Minibinder variants against a RelE/ParE family toxin

The starting design is a 93-residue minibinder that lays its first two helices against a type II toxin-antitoxin system RelE/ParE family toxin. All structures and binding effects here are computed, not measured.

Target sequence: MYRVEVKPSVWKDLRRLPAGMVARIRRWIDSLASNPFPNQCVKLSNAERLWRIRVGDYRIVYEVDTAARLVIVYYVRHRREVYRGI

Starting design: QSLAEEYKELAEEAVKSGDVRFMKVVLAMLLQDLPEIFKKGRGALLPREEFEELRELMKDFIKNAKKTEKATPELIEDMKELLRFIEEIIASQ

Structure prediction before any mutation:
């Protein structure tokens, strides 16, 4: 299993979200310990070891260090439609 | 609210943490978002004021990262490269 570390700012991010979305995002974060590469994850090509998962209108940005068996969750922010091709 | 405001908060959190990797993550995500903007016609998706705010964000990010003494020369150069890219976008308008 992987150790999952969550940056303190993530808890601040979650406080801005609807409670139902918070529950979904927490479940995804917890699941990264057993599987850091779920089917819906996307590797960020411009950065080493960075991944994202889309959950509704939000994205979770995280890092996986397979050698250290460590996952670091950096932030959760709203996915801006204008930047993804309207 | 705006792209610049969102990334300003992230950049401030990364610098406050003193975590060089977090600063790299913020930079990488901003780099990821900028090309999508141009798919709709050479920067037409954001007003010029947003790019000017992004320029100021990057100037502050670089200044504050240097103050931490933790940012590597390579990180600072990558930040400057993005700043130059934003400045080229502004000049093209």
């Amino acid at each position: 299993m992987y150790r999952v570390e969550v940056k303190p700012s993530v808890w601040k991010d979650l406080r801005r979200l609807p409670a139902g979305m918070v529950a979904r995002i927490r479940r995804w974060i917890d699941s990264l310990a057993s599987n850091p590469f779920p089917n819906q994850c996307v590797k960020l090509s411009n950065a080493e070891r960075l991944w994202r998962i889309r959950v509704g209108d939000y994205r979770i940005v995280y890092e996986v260090d397979t050698a250290a068996r460590l996952v670091i969750v950096y932030y959760v922010r709203h996915r801006r439609e204008v930047y993804r091709g309207i | 609210q705006s792209l610049a405001e969102e990334y300003k908060e992230l950049a401030e959190e990364a610098v406050k943490s003193g975590d060089v990797r977090f600063m790299k993550v913020v930079l990488a995500m901003l780099l990821q978002d900028l090309p999508e903007i141009f798919k709709k016609g050479r920067g037409a998706l954001l007003p010029r004021e947003e790019f000017e705010e992004l320029r100021e964000l990057m100037k502050d990010f670089i200044k504050n990262a240097k103050k931490t003494e933790k940012a590597t020369p390579e990180l600072i150069e990558d930040m400057k490269e993005l700043l130059r890219f934003i400045e080229e976008i502004i000049a093209s308008q």

Binder helix 1 presents E6, E9 and E13 to the target's basic K12, R16, R77 and R80. On helix 2, binder F22, V25 and M29 cover a largely nonpolar patch formed by target L44, L50, V61, Y74 and Y75. Salt bridges flank this patch, from binder R21 to target E63 and from binder D33 to target R59. Each variant changes the binder and is made from, and compared with, the best design so far, initially the starting design.

Variant 1. E9I and D33Q replace two acids: E9 forms salt bridges with target R16 and R77, and D33 with target R59. The predicted binding outlook is strongly negative, and the pair is dropped. No reliable bound structure emerges. Losing charge pairing with the arginines is a likely cause, though the two changes cannot be judged separately.

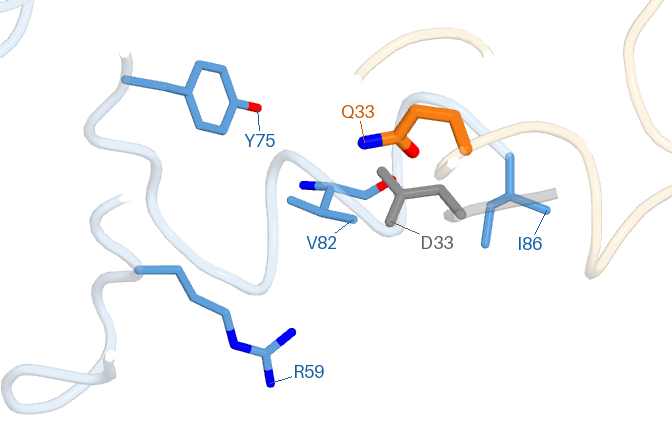
D33Q is shown with the old side chain in gray, the new one in orange, and target R59, Y75, V82 and I86 in blue. Throughout, dashed lines are the polar contacts of just the one model drawn; the text follows the consensus of the predictions, so the two can differ.

Variant 2. Q32D puts a short acid in place of a helix 2 glutamine that grazes target N46 and R52. For this change, predicted binding is steady, and it is not kept. D32 forms salt bridges with target R52 and R59, but binder E6 and L10 lose their packing against target R77, which may cancel the gain.

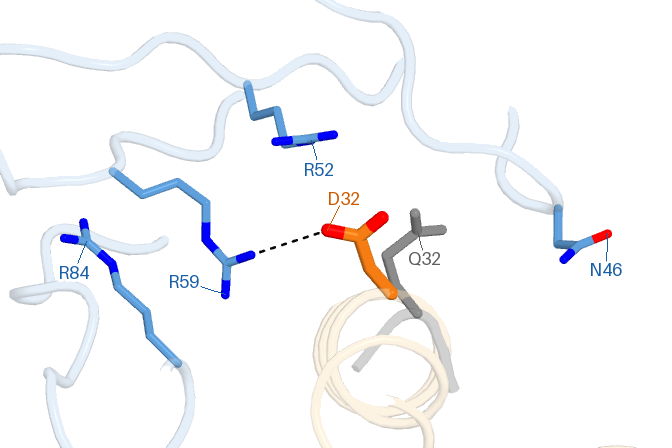
Q32D is shown with target N46, R52, R59 and R84.

Variant 3. L10M alters a helix 1 leucine that rests against target Y75 and R77. Per the predictions, it appears to compromise binding, so leucine stays. The binder cannot be placed with confidence, leaving no contacts to explain the result.

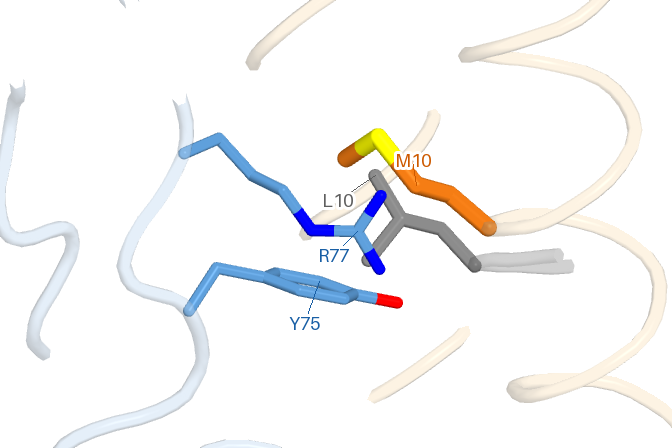
L10M is shown with target Y75 and R77.

Variant 4. S2E adds an acid in the N-terminal loop, where serine only brushes target R80. The computed outlook is neutral, and the change is set aside. E2 likewise makes only marginal contact with that arginine, suggesting that a nearby opposite charge adds little unless it actually pairs.

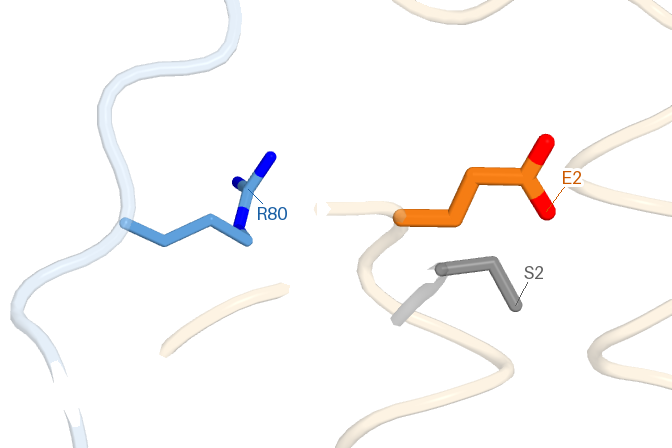
S2E is shown with target R80.

Variant 5. Y7W and R21H alter both helices. Y7 lightly touches target R59 and Y75, while R21 pairs with target E63 and hydrogen-bonds to the backbone of target E48, close to the like charge of target R49. For the pair, predicted binding is far lower, and neither is kept. There is no dependable bound structure. Histidine probably lacks the reach and charge of arginine, but the bulkier tryptophan could also be responsible.

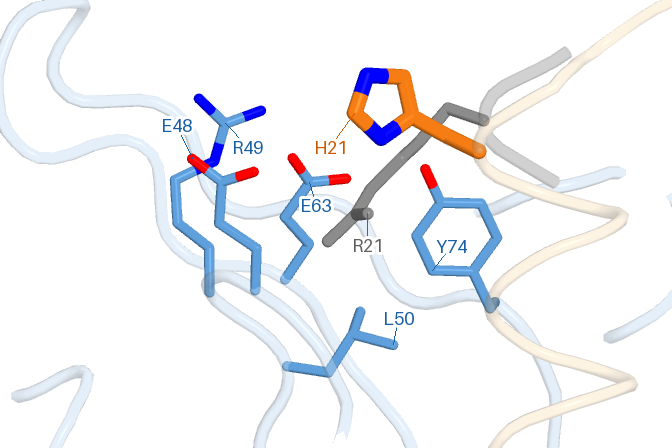
R21H is shown with target E48, R49, L50, E63 and Y74.

Variant 6. L45I swaps a loop leucine that has no consistent contact with the target. As modelled, the change appears neutral and is not carried forward. I45 makes no lasting contact either, which fits a conservative swap outside the main interface.

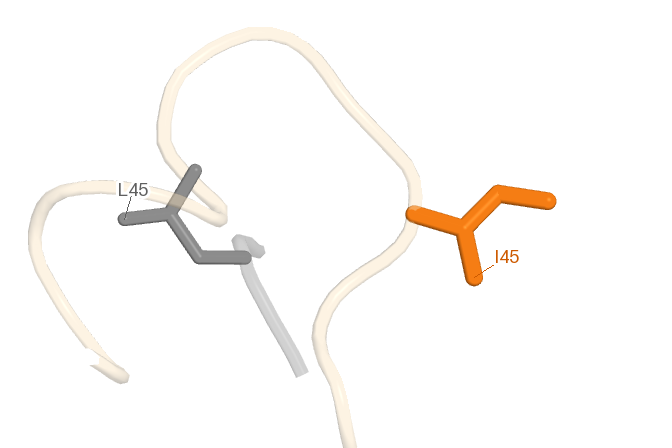
L45I is shown with the old binder overlaid on the new pose and no target residue near enough to draw.

Variant 7. Q32E puts a charge on the side chain that skims target N46 and R52, keeping its length. The predicted outlook is neutral, so glutamine stays. E32 pairs with target R52 and packs against target L44. Two losses may offset this: binder E6 stops packing against target R77, and binder A28 loses its backbone hydrogen bond with target N46.

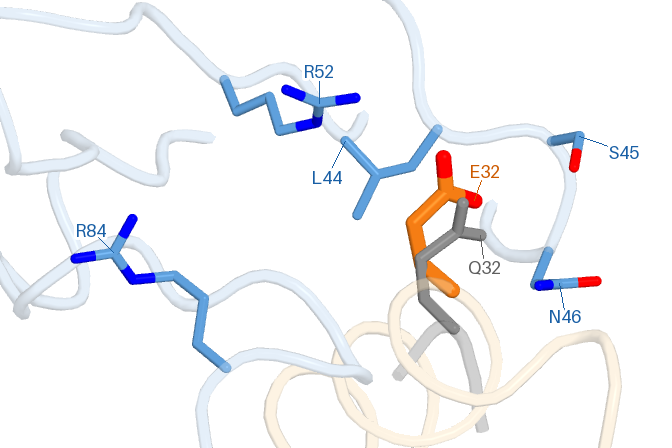
Q32E is shown with target L44, S45, N46, R52 and R84.

Variant 8. Y7Q replaces the helix 1 tyrosine that makes light contact with target R59 and Y75. For Y7Q, computed binding is much lower, and the change is dropped. No clear binding arrangement is found. The sparse contacts of Y7 do not explain so large an effect, though its ring may help support the binder's helices.

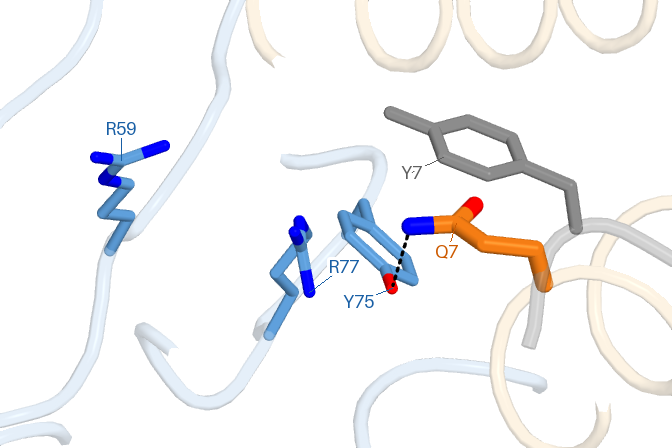
Y7Q is shown with target R59, Y75 and R77.

Variant 9. Y7L puts an aliphatic side chain at the same position, on the fringe of target R59 and Y75. Per the predictions, it appears to compromise binding severely, and tyrosine stays. The placement is again uncertain. Since neither glutamine nor leucine substitutes, the position probably depends on tyrosine's ring shape, its hydroxyl, or both.

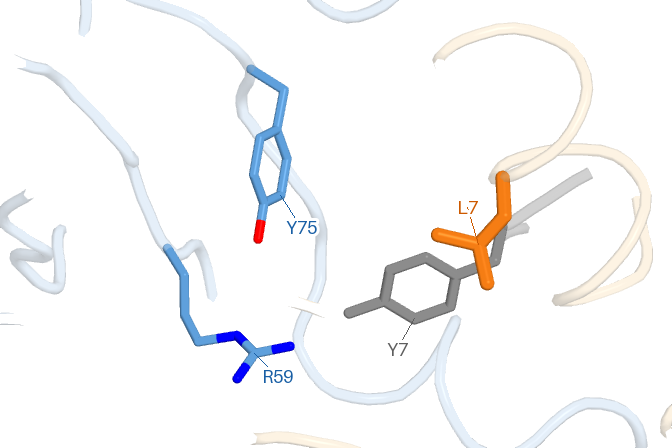
Y7L is shown with target R59 and Y75.

Variant 10. E13S and R21K shorten two charged residues. E13 lies against target S9 and pairs with target K12, while R21 holds target E63 and the backbone of target E48. The modelled outlook is strongly negative, and both are discarded. No trustworthy complex results. Lysine keeps the charge but may miss arginine's hydrogen-bond geometry, and serine cannot form a salt bridge, so either could account for the drop.

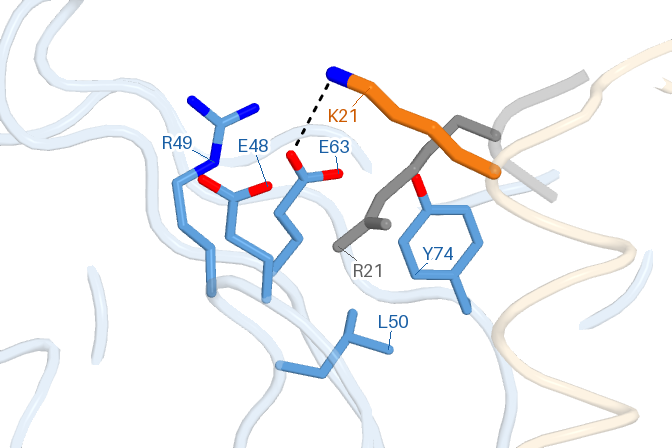
R21K is shown with target E48, R49, L50, E63 and Y74.

Variant 11. V25Y enlarges a helix 2 valine seated against target L50 and Y74. For this change, expected binding is far lower, and valine stays. The binder has no well-defined placement. A tyrosine ring is probably too large for the space between the helix and the target's strands.

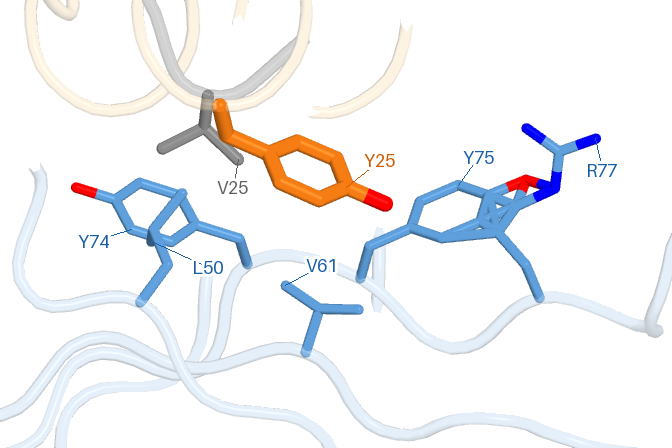
V25Y is shown with target L50, V61, Y74, Y75 and R77.

Variant 12. F22Q puts a polar amide in place of a helix 2 ring that leans on target Y74. As computed, it appears to boost binding, and this variant becomes the best design so far. Q22 packs against target Y74 and Y75 and hydrogen-bonds to the latter. Binder V25 and V26 also gain contact with target Y75, and binder E6 pairs with target R77, although binder E13 loses its packing against target S9. The slimmer side chain may let the helix settle closer while giving a tyrosine a polar partner.

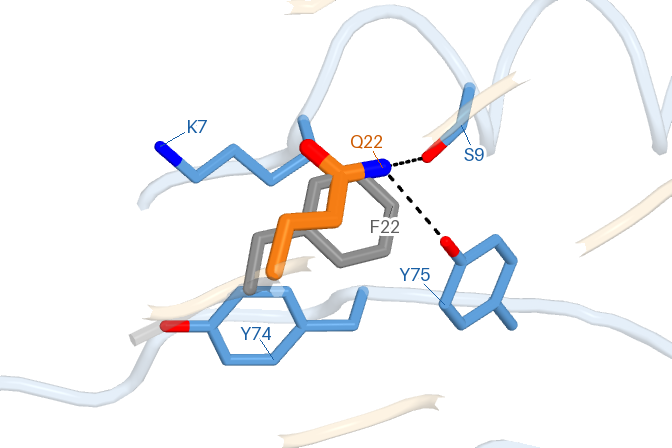
F22Q is shown with target K7, S9, Y74 and Y75.

Variant 13. P35E replaces a helix 2 proline that has no regular target contact. The predicted outlook is positive, and the change joins F22Q in the best design so far. E35 hydrogen-bonds to target S45. Target R52 gains a hydrogen bond from binder Q32 and a salt bridge from binder E36, while the backbone bond between binder A28 and target N46 is lost. The benefit may come from these new contacts or from a more regular helix without proline.

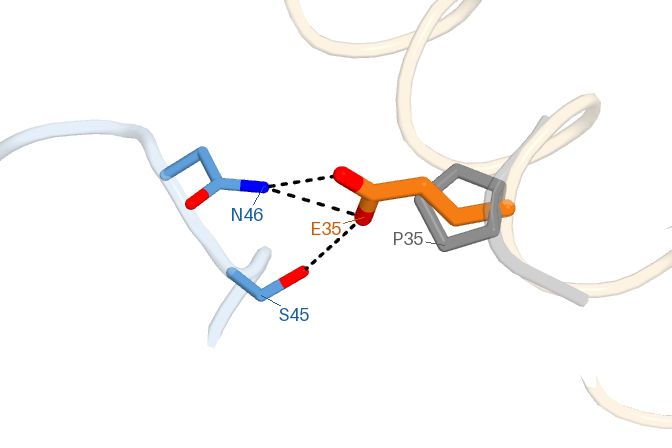
P35E is shown with target S45 and N46.

Variant 14. E9R reverses the charge that pairs with target R16 and R77, and L45W enlarges a loop residue that now brushes target I86. For the pair, predicted binding is much lower, and both are dropped. No reliable complex is obtained. Repulsion between R9 and the target arginines is plausible, but the tryptophan's share is unknown.

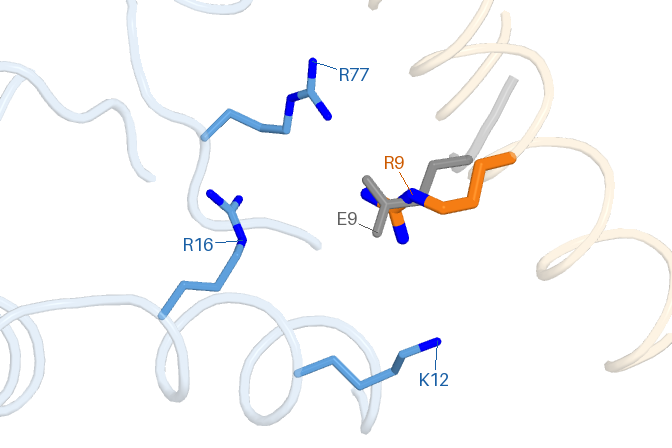
E9R is shown with target K12, R16 and R77.

Variant 15. L10M and Q32E are made together. L10 rests against target Y75 and R77, while Q32 now contacts target L44 and R52 and hydrogen-bonds to the latter. Per the predictions, the pair appears to boost binding, and both enter the best design so far. M10 keeps the leucine's partners. E32 forms salt bridges with target R52 and R59, while binder E36 loses its bridge to target R52. On the starting design, L10M alone is predicted to hurt and Q32E alone to be neutral, so the gain seems to depend on their combination or on the presence of F22Q and P35E.

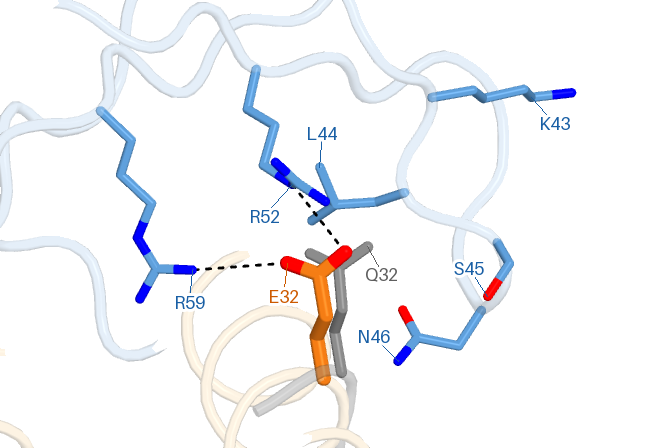
Q32E is shown with target K43, L44, S45, N46, R52 and R59.

Variant 16. E35D shortens a glutamate that, in the best design so far, only grazes target N46. The computed outlook is strongly negative, and glutamate stays. D35 grazes the same residue and binder L3 gains contact with target I86, so the contacts do not explain the drop. Aspartate, like proline, suits a helix less well than glutamate, which could account for both results at this position.

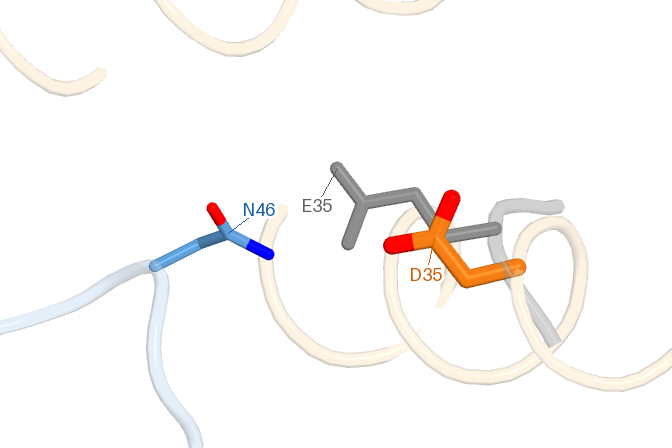
E35D is shown with target N46.

Variant 17. R21L puts a nonpolar residue in place of the arginine that sits near target R49 and bonds to target E63 and the backbone of target E48. For R21L, predicted binding is far lower, and it is not kept. L21 makes only faint contact with target E63 and Y74, while binder M29 gains contact with target R59. The lost polar bonds apparently outweigh any relief from like-charge repulsion.

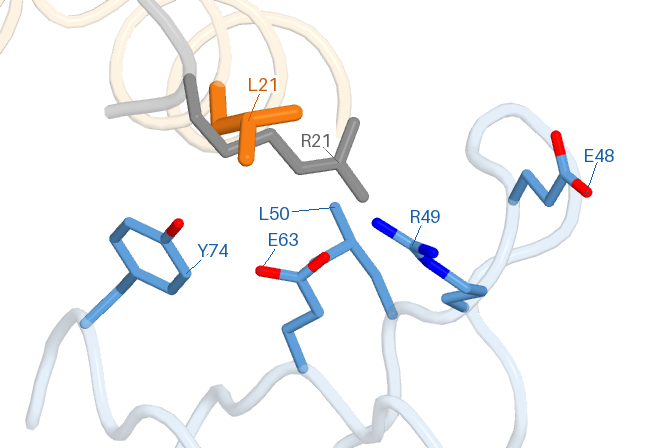
R21L is shown with target E48, R49, L50, E63 and Y74.

The best design overall is variant 15, which carries L10M, F22Q, Q32E and P35E. It is predicted to bind far better than the starting design, and its interface is modelled with confidence.

Final design: QSLAEEYKEMAEEAVKSGDVRQMKVVLAMLLEDLEEIFKKGRGALLPREEFEELRELMKDFIKNAKKTEKATPELIEDMKELLRFIEEIIASQ

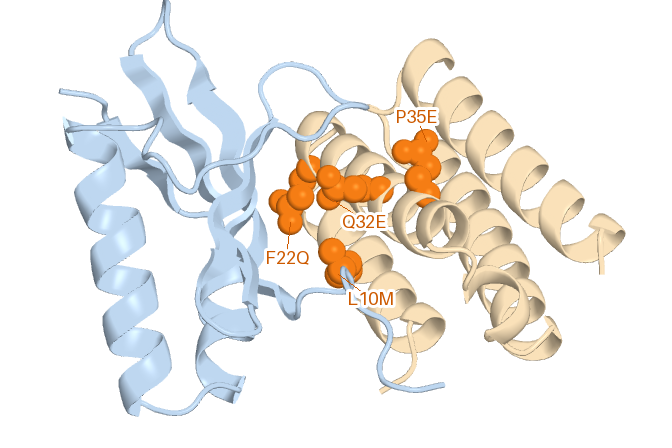
The final complex is shown with the target in pale blue, the binder in pale orange, and side chains that differ from the start as orange spheres.

Against this target, the predictions favor acidic binder residues around a closely fitted center. In the final design, binder E6 and E9 pair with the target's R16, R77 and R80 cluster, binder D19 with target K7, and binder E32 and D33 with the target's R52 and R59 patch. The exception is binder position 21, where arginine is favored, reaching both target E63 and the backbone of target E48.

At the center, binder M10, V25, V26 and M29 supply nonpolar packing around target Y74 and Y75, though methionine at 10 is favored only alongside the other retained changes. The predictions also favor a hydrogen-bonding glutamine at binder position 22, a helix-friendly glutamate at 35, and tyrosine at 7, which hydrogen-bonds to target R59 in the final complex. They argue against a bulky ring at 25, proline or aspartate at 35, and replacing binder Y7 or R21. Removing the acids at binder positions 9 and 33 also looks unfavorable, although that evidence comes only from paired changes.